# Reading a Nanobody Interface on Acyl Carrier Protein

The most distinctive residue of this site is a valine: a small greasy patch on a helix whose neighbors include several acids. A binder here has to satisfy both characters at once, covering the oily surface while answering the negative charge around it.

The target is acyl carrier protein from the TACK group, possibly one domain of a longer chain. The binder is a nanobody. Every structure and every binding outcome below is computed by a structure prediction model, not measured. Residues are counted sequentially along each chain, not by an antibody numbering scheme.

Target sequence: MSSVEEKVKKIIADVFNVKPEDLKDETSFVADLRAKSADVVELIALLEEEFKIEIPLSEALKNRTVGDACRYIERKISGG

Starting nanobody: EVQLVESGGGLVQAGGSLRLSCVASGITLEKHLNAWYRQPPGNERDWVATIYNDRTYYADSVKGRFTVSRDNAKNTLYLQMNSLEPEDTATYYCWDRRNKIWGQGTLVTVSS

Structure prediction before any mutation:
Amino acid sequence: MSSVEEKVKKIIADVFNVKPEDLKDETSFVADLRAKSADVVELIALLEEEFKIEIPLSEALKNRTVGDACRYIERKISGG
Amino acid sequence: EVQLVESGGGLVQAGGSLRLSCVASGITLEKHLNAWYRQPPGNERDWVATIYNDRTYYADSVKGRFTVSRDNAKNTLYLQMNSLEPEDTATYYCWDRRNKIWGQGTLVTVSS
């Protein structure tokens, strides 16, 4: 597990009050974690601060799973 | 003792403005993720706005009308509410994520 993936999963787990090890790449924010608007905003705020990036809400909403979120953050950090 | 205390609620006519305050004691809000929520009568608590460091975030229903801010010297979170609508009627709560505590709420009633 990459350092980025580890940090992202820790933040997601904290927001949704679950254990990081229970998060799979295919874990769905809506279906599995029951994400609401406030949860998404909280997650965005924490991730923006952790990685010093900007995450527009419209881009964040395209990430359906935990795996999607990890790949998104990795792309943002690497400039691509 | 750790607590958040909201104030500034009241009765206001549609189109009016109110400024809510949330004073923290026993904790320091600086660099915390803080938010305002509201609970309309008989409904679930809805997210309104969030501030984290220099970043602010708003629900679509209040964007452009409400402004969240924080005065770290006064350890106080604010919500400036403009162009109020009857649908904004609710008890407003402040929230601190780090300590996972809520205030007791302040009632805002917007009459048409």

The valine is target V41. Near it lie target A38, A45 and L46, with the acids D14, E42, E48 and E49 around them. In the starting model, the nanobody's Y57 covers V41 and A45, its R97 forms salt bridges with D14 and E42, and its R55 forms one with E48. This design is the first incumbent, and each step changes whichever design is the incumbent at that point.

## Where CDR2 and CDR3 meet the helices

Does R55N + Y57K, a pair of CDR2 mutations, weaken the interaction between the binder and the target?

Prediction: Yes, it weakens the interaction, and the incumbent stays. R55 had a salt bridge with target E48 and a side-chain hydrogen bond to the backbone of I53; N55 has no steady contact. K57 still touches V41 but loses A45 and the hydrogen bond to E48. A likely reason is that asparagine has no charge to offer E48, though the two mutations are not separated.

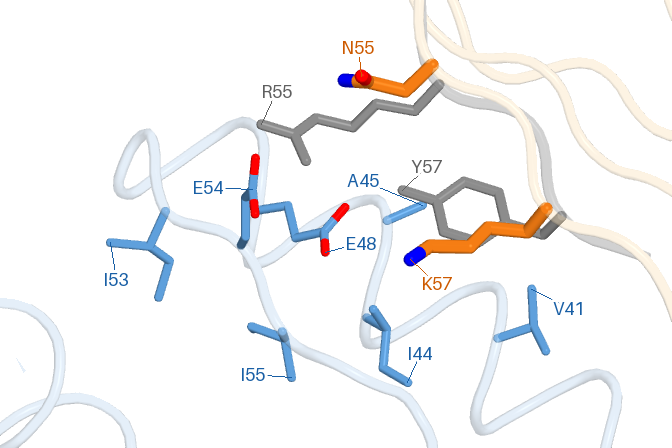
The old side chains (gray) and the new ones (orange) for R55N and Y57K, with target residues (blue) including V41, A45, E48 and I53. Throughout, dashed lines are the polar contacts of just the one model drawn; the text goes by what most predictions agree on, which may be fewer bonds.

Would the W95Y + R97I variant, changed twice in CDR3, bind the target weaker than the incumbent, or stronger?

Prediction: Weaker, most likely, so neither mutation is kept. Residue 95 has no steady target contact before or after. R97 loses its salt bridges with target D14 and E42 and its contact with L46; I97 only rests against E42. Small gains elsewhere, such as T50 against V41, do not make up for this. Isoleucine carries no charge, which probably matters between two acids.

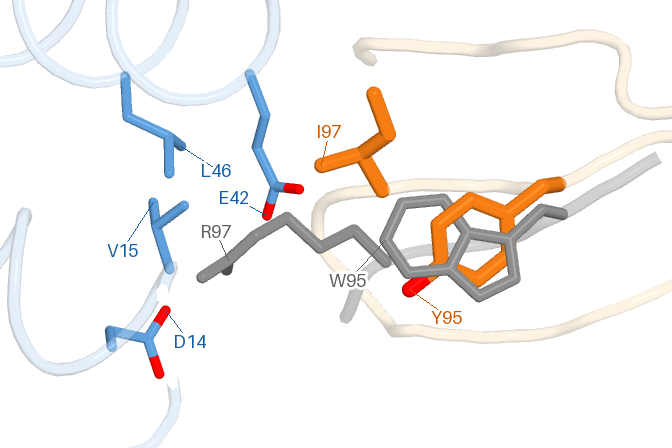
R97I and W95Y, shown with target residues D14, V15, E42 and L46.

## From CDR1 to the CDR3 arginine

Does L33N + T50E, one mutation in CDR1 and one in CDR2, leave binding unchanged?

Prediction: No, binding goes down, and the incumbent stands. L33 lay against target E42 and L46, while T50 only grazed V41. The variant's pose is too uncertain to read new contacts from. One inference is that E50 brings a negative charge to a site already rich in acids, but the share of each mutation is unknown.

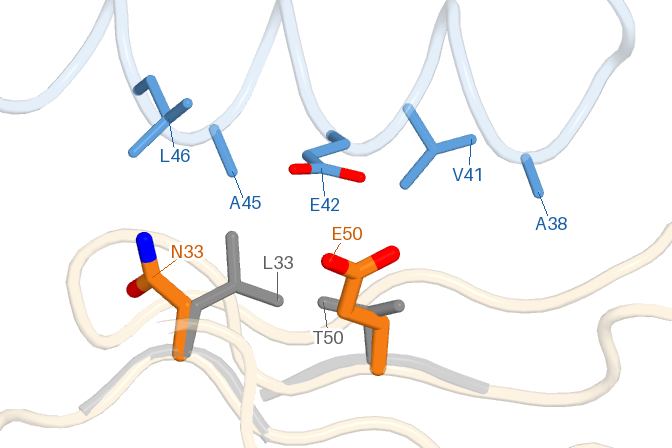
L33N and T50E, with the variant laid onto the earlier design's pose near target residues V41, E42, A45 and L46.

What's the binding verdict on Y57H + R97K?

Prediction: Unfavorable: much weaker binding, and the incumbent remains. Y57 covered target V41 and A45 and hydrogen-bonded to E48; R97 bridged D14 and E42. The model places neither replacement reliably. Lysine keeps the positive charge, so charge alone may not be enough at 97, but the smaller ring of H57 could equally be to blame.

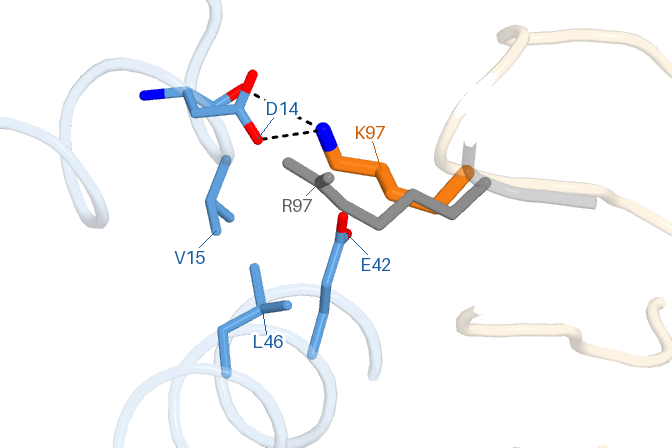
R97K, shown with target residues D14, V15, E42 and L46.

## Positions 52 and 55 in CDR2

Does Y52H, made alone, weaken the interaction between the binder and the target?

Prediction: No, the interaction is essentially unaffected, and the incumbent is kept. Y52 touched target A45, L46 and E49; H52 keeps only A45. N53 also loses its hydrogen bond to E49, yet the nanobody's R98 gains a salt bridge with that same acid. Such gains may offset the losses.

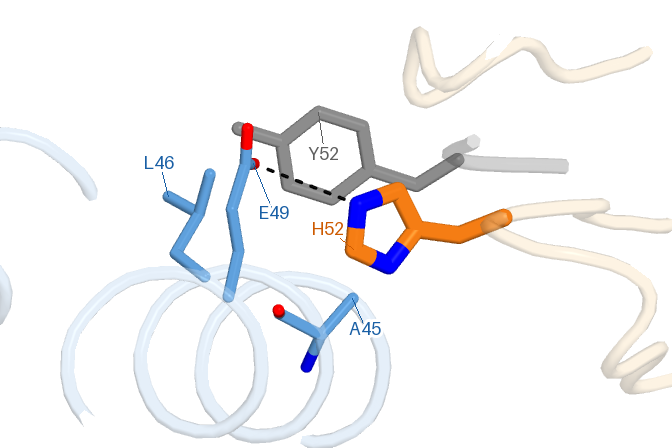
Y52H, shown with target residues A45, L46 and E49.

Would the Y52H + R55Y + W95F variant bind the target weaker than the incumbent, or stronger?

Prediction: Weaker, most likely, and by a large margin, so nothing carries forward. No new contacts can be read with confidence. Since Y52H alone makes little difference, suspicion falls on its companions. W95 had no steady contact, whereas R55 paired with target E48, and tyrosine cannot supply that positive charge. The step does not prove R55Y is the cause.

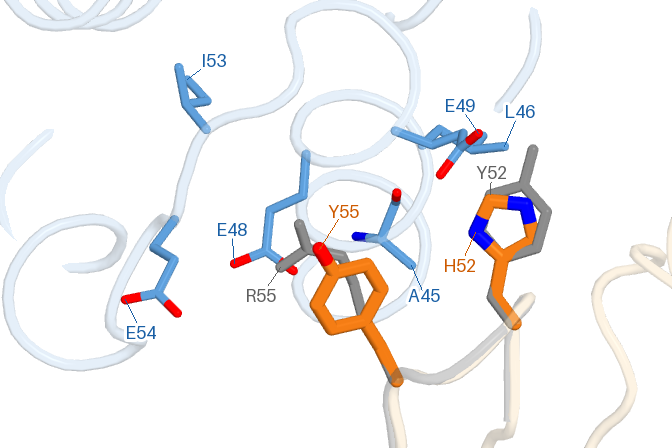
Y52H and R55Y, with the variant laid onto the earlier design's pose near target residues A45, L46, E48, E49 and I53.

Does T50N + Y52R + R55Y, which takes an arginine out of position 55 and puts one in at 52, leave binding unchanged?

Prediction: No, binding goes down sharply, and the incumbent holds. The old contacts were Y52 against target A45, L46 and E49, and R55 with E48; the new ones cannot be placed. Perhaps a charge at 52 does not replace one at 55, but three mutations together leave that open.

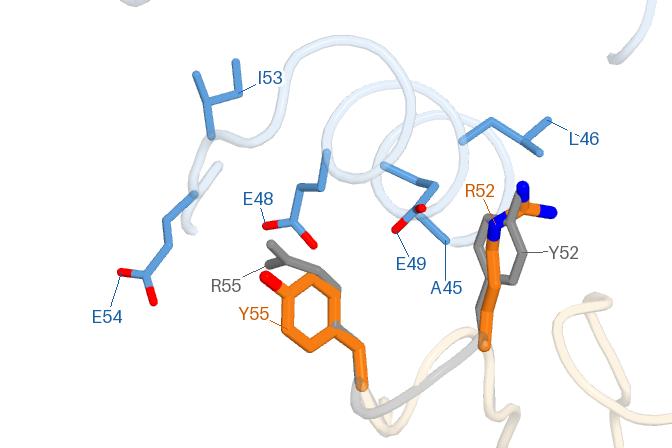
Y52R and R55Y, with the variant laid onto the earlier design's pose near target residues A45, L46, E48, E49 and I53.

What's the binding verdict on Y52R + R55G + Y57Q?

Prediction: Unfavorable: far weaker binding, with the incumbent unchanged. All three positions had contacts to lose: Y52 on target A45, L46 and E49, R55 on E48, and Y57 on V41 and A45. The variant's pose is not dependable. Glycine has no side chain and glutamine no aromatic ring, so charge and greasy cover probably both suffer, in unknown proportion.

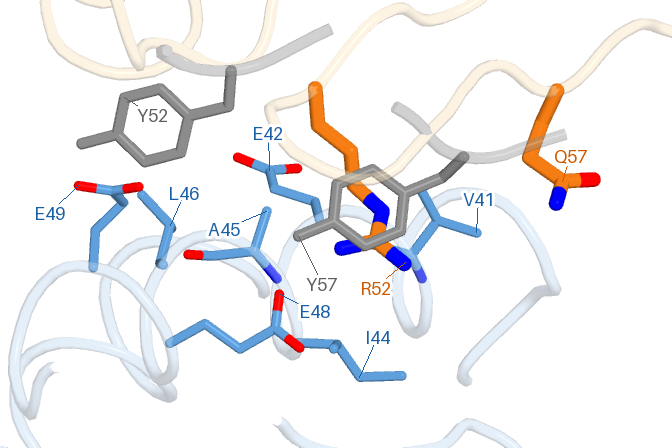
Y52R and Y57Q, shown with target residues V41, E42, A45, L46, E48 and E49.

## Positions 57 and 97

Does Y57I + W95H weaken the interaction between the binder and the target?

Prediction: Yes, it weakens the interaction, and the incumbent stays. I57 still meets target V41 but gives up A45 and the hydrogen bond to E48, and the whole pose shifts. Residue 95 has no steady contact in either version. Isoleucine is greasy but smaller than tyrosine and not aromatic, which may leave the patch less well covered.

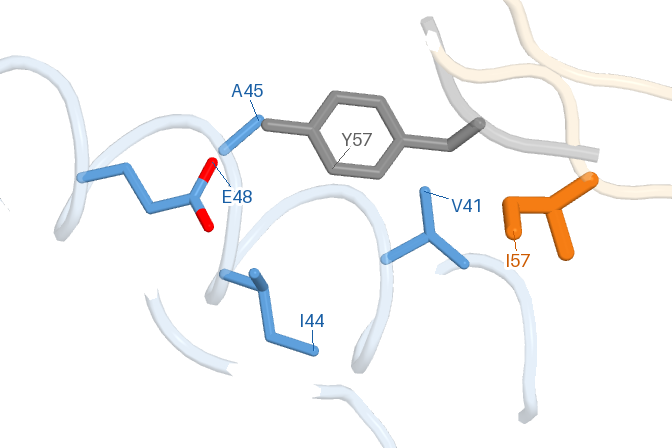
Y57I, shown with target residues V41, I44, A45 and E48.

Would the D54E + R97Y variant bind the target weaker than the incumbent, or stronger?

Prediction: Weaker, most likely, and markedly so; both mutations are dropped. D54 had no steady target contact, and D54E keeps its negative charge. R97 held salt bridges with target D14 and E42, which an uncharged tyrosine cannot form. That makes R97Y the likelier culprit, though the new pose is unreliable and the pair is not separated.

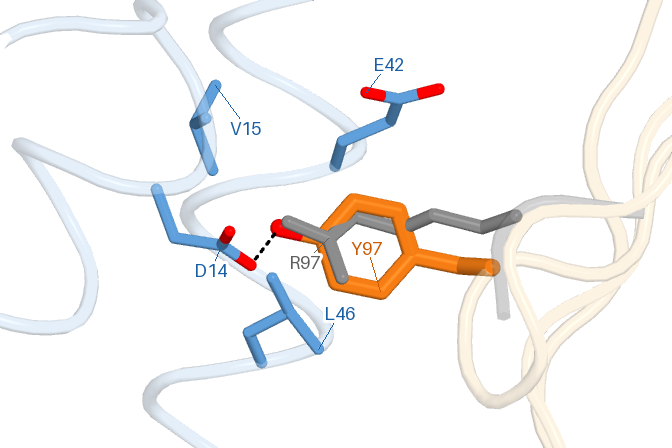
R97Y, shown with target residues D14, V15, E42 and L46.

## CDR1 and the tip of CDR2

Does K31G + L33Y + N53R leave binding unchanged?

Prediction: No, binding goes up, and this variant becomes the incumbent with all three mutations. Residue 31 has no steady contact before or after. At 33, contact with target E42 and L46 becomes contact with E42 and A45. At 53, a hydrogen bond to E49 gives way to a salt bridge with it. The larger aromatic surface of Y33 may help, but the credit cannot be divided.

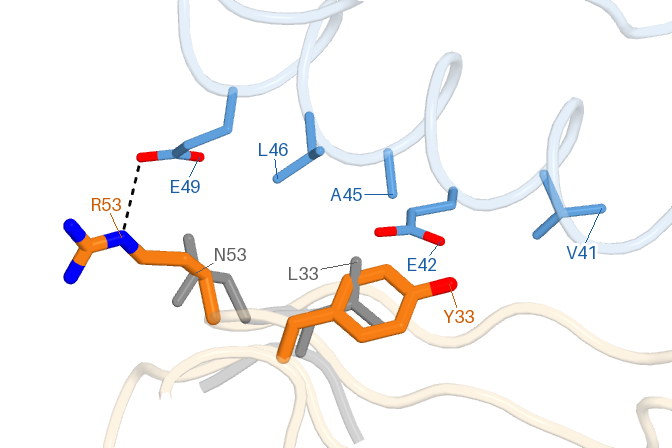
L33Y and N53R, shown with target residues V41, E42, A45, L46 and E49.

## CDR3 and position 57, one mutation at a time

What's the binding verdict on R97G?

Prediction: Unfavorable: far weaker binding, and the incumbent stays. This mutation stands alone, so the loss belongs to position 97. R97 had salt bridges with target D14 and E42 and lay against L46. Glycine offers neither charge nor side chain, which plausibly explains the drop, although the variant's own pose is uncertain.

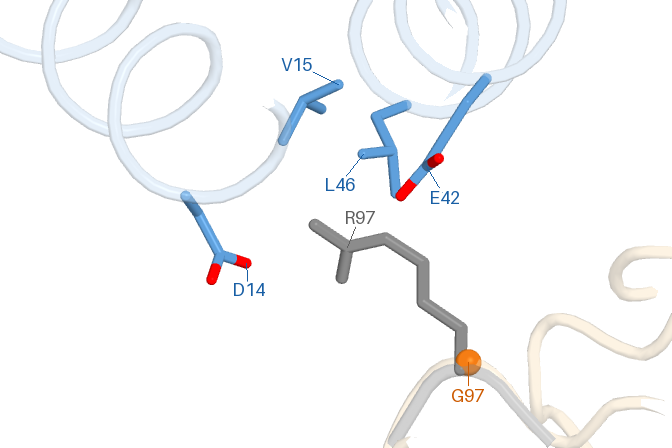
R97G, with the variant laid onto the earlier design's pose near target residues D14, V15, E42 and L46.

Does Y57P weaken the interaction between the binder and the target?

Prediction: Yes, it weakens the interaction, and the incumbent is retained. P57 keeps target V41 but loses A45 and the hydrogen bond to E48. The pose shifts: Y33 and Y52 now reach V41 and Y52 hydrogen-bonds to E48, while W47 lets go of V41. The likely cost is tyrosine's large aromatic ring, which proline lacks.

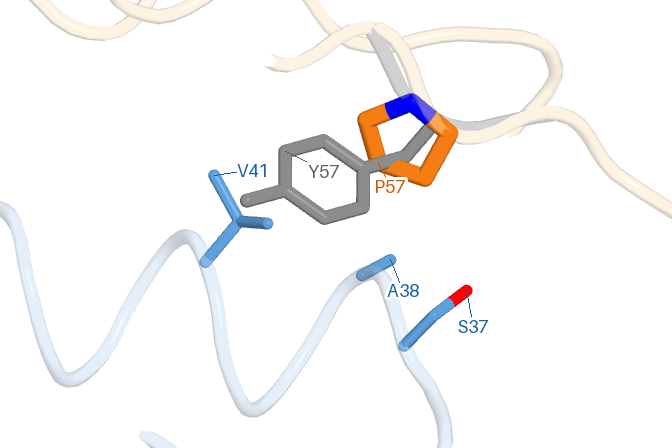
Y57P, with the old binder laid onto the new pose near target residues S37, A38 and V41.

## Fine changes around the greasy patch

Would the Y52M + K100R variant bind the target weaker than the incumbent, or stronger?

Prediction: Probably neither; roughly equal, so the incumbent stays. M52 holds on to target A45 and E49 but leaves L46. R100 forms a salt bridge with D14, where K100 had only a marginal contact. The contacts do not explain why this visible gain brings no expected benefit.

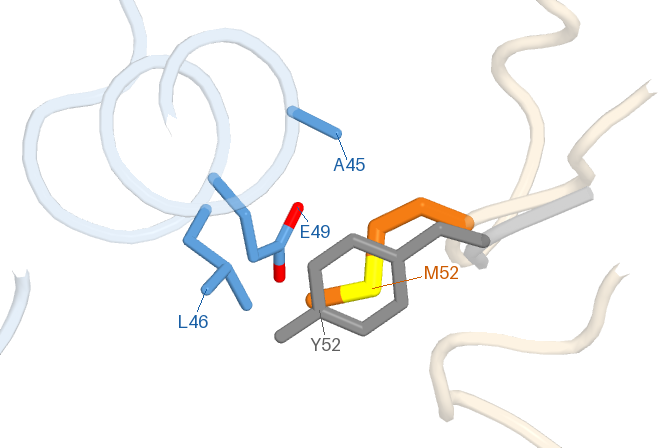
Y52M, shown with target residues A45, L46 and E49.

Does Y57W + R98Q leave binding unchanged?

Prediction: No, binding goes up, and both mutations join the incumbent. W57 covers target V41, I44 and A45, adding I44 but giving up the hydrogen bond to E48. Residue 98 has no steady contact either way. Tryptophan's larger aromatic surface suits a greasy patch, which is the probable reason, though R98Q is not ruled out as a contributor.

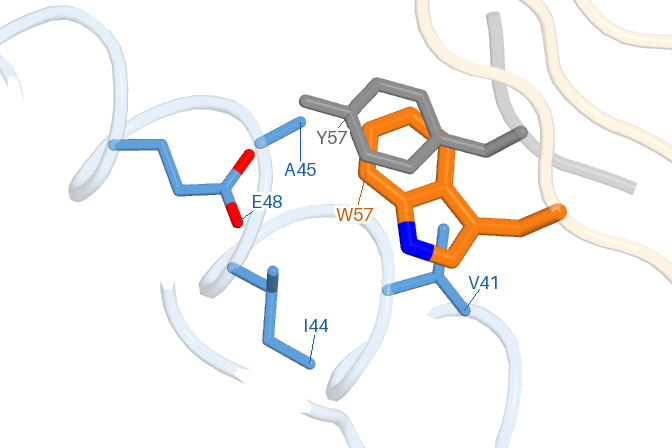
Y57W, shown with target residues V41, I44, A45 and E48.

What's the binding verdict on R53W?

Prediction: Indifferent: no real change, and R53 remains in the incumbent. The arginine's salt bridge with target E49 disappears, and W53 makes only a slight contact with that residue. This salt bridge, then, seems to contribute little on balance, or tryptophan makes up for it in a way the contacts do not show.

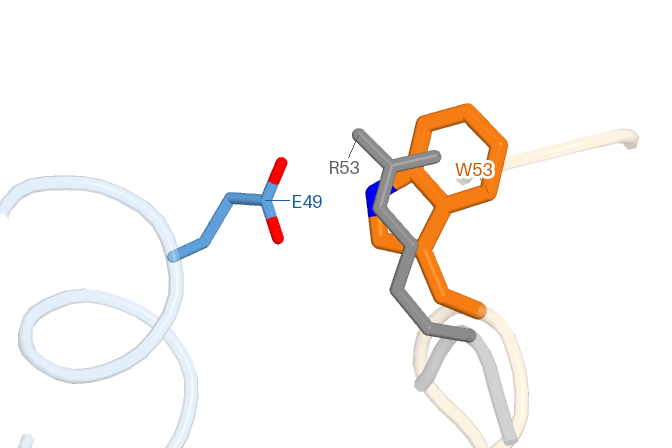
R53W, shown with target residue E49.

Does Y52M, now made alone and beside W57, weaken the interaction between the binder and the target?

Prediction: No, the interaction tightens, and M52 enters the incumbent. It again keeps target A45 and E49 and loses L46, while Y33 gains V41. Methionine is greasy and flexible, which may suit the surroundings. Why the same mutation was neutral earlier is unclear: both the background and the K100R partner differ.

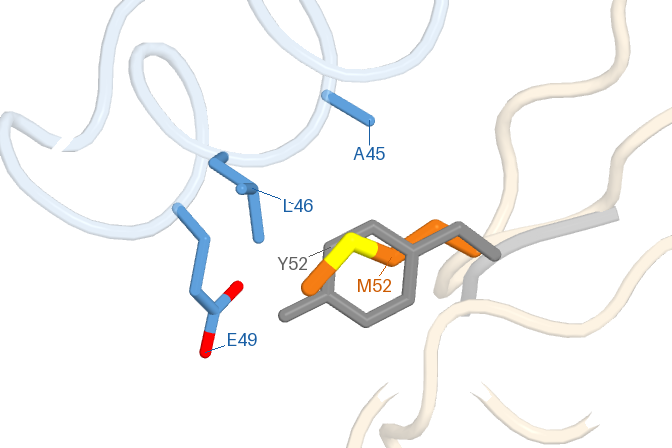
Y52M, shown with target residues A45, L46 and E49.

## The assembled interface

The last incumbent is the best design overall. It carries K31G, L33Y, Y52M, N53R, Y57W and R98Q, and is predicted to bind far better than the start.

Final design: EVQLVESGGGLVQAGGSLRLSCVASGITLEGHYNAWYRQPPGNERDWVATIMRDRTWYADSVKGRFTVSRDNAKNTLYLQMNSLEPEDTATYYCWDRQNKIWGQGTLVTVSS

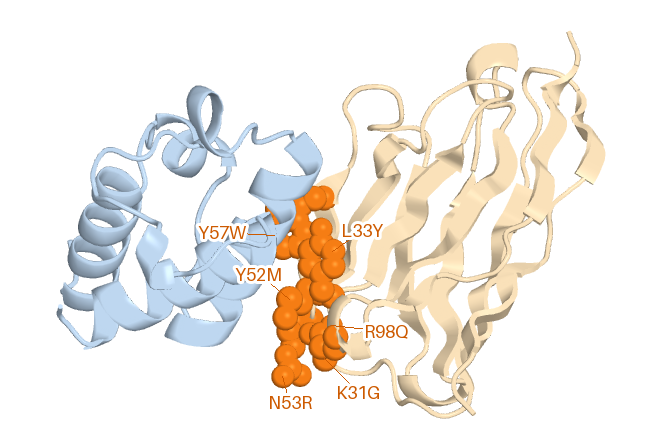
The whole final complex, with the target in pale blue, the binder in pale orange and the side chains that differ from the start as orange spheres.

## What this target wants from a binder

The predictions favor an arginine at 97, facing target D14 and E42. Glycine alone is costly there, and isoleucine, lysine and tyrosine all sit in losing combinations. They also favor a large aromatic at 57 over V41 and A45: tryptophan appears in a winning pair, while proline alone, and lysine, histidine, glutamine and isoleucine in combinations, all fare worse.

Position 33 appears to suit tyrosine, though it arrived with two other mutations. Position 52 is tolerant: histidine is neutral, and methionine is neutral or helpful depending on context. Arginine at 55, paired with E48, is worth keeping; every variant without it loses, but never as a single mutation. At 53, the salt bridge with E49 looks optional.

What to avoid is stripping charge from 97, shrinking the aromatic at 57 and, more tentatively, placing an acid at 50. A new salt bridge is no guarantee either, as K100R suggests.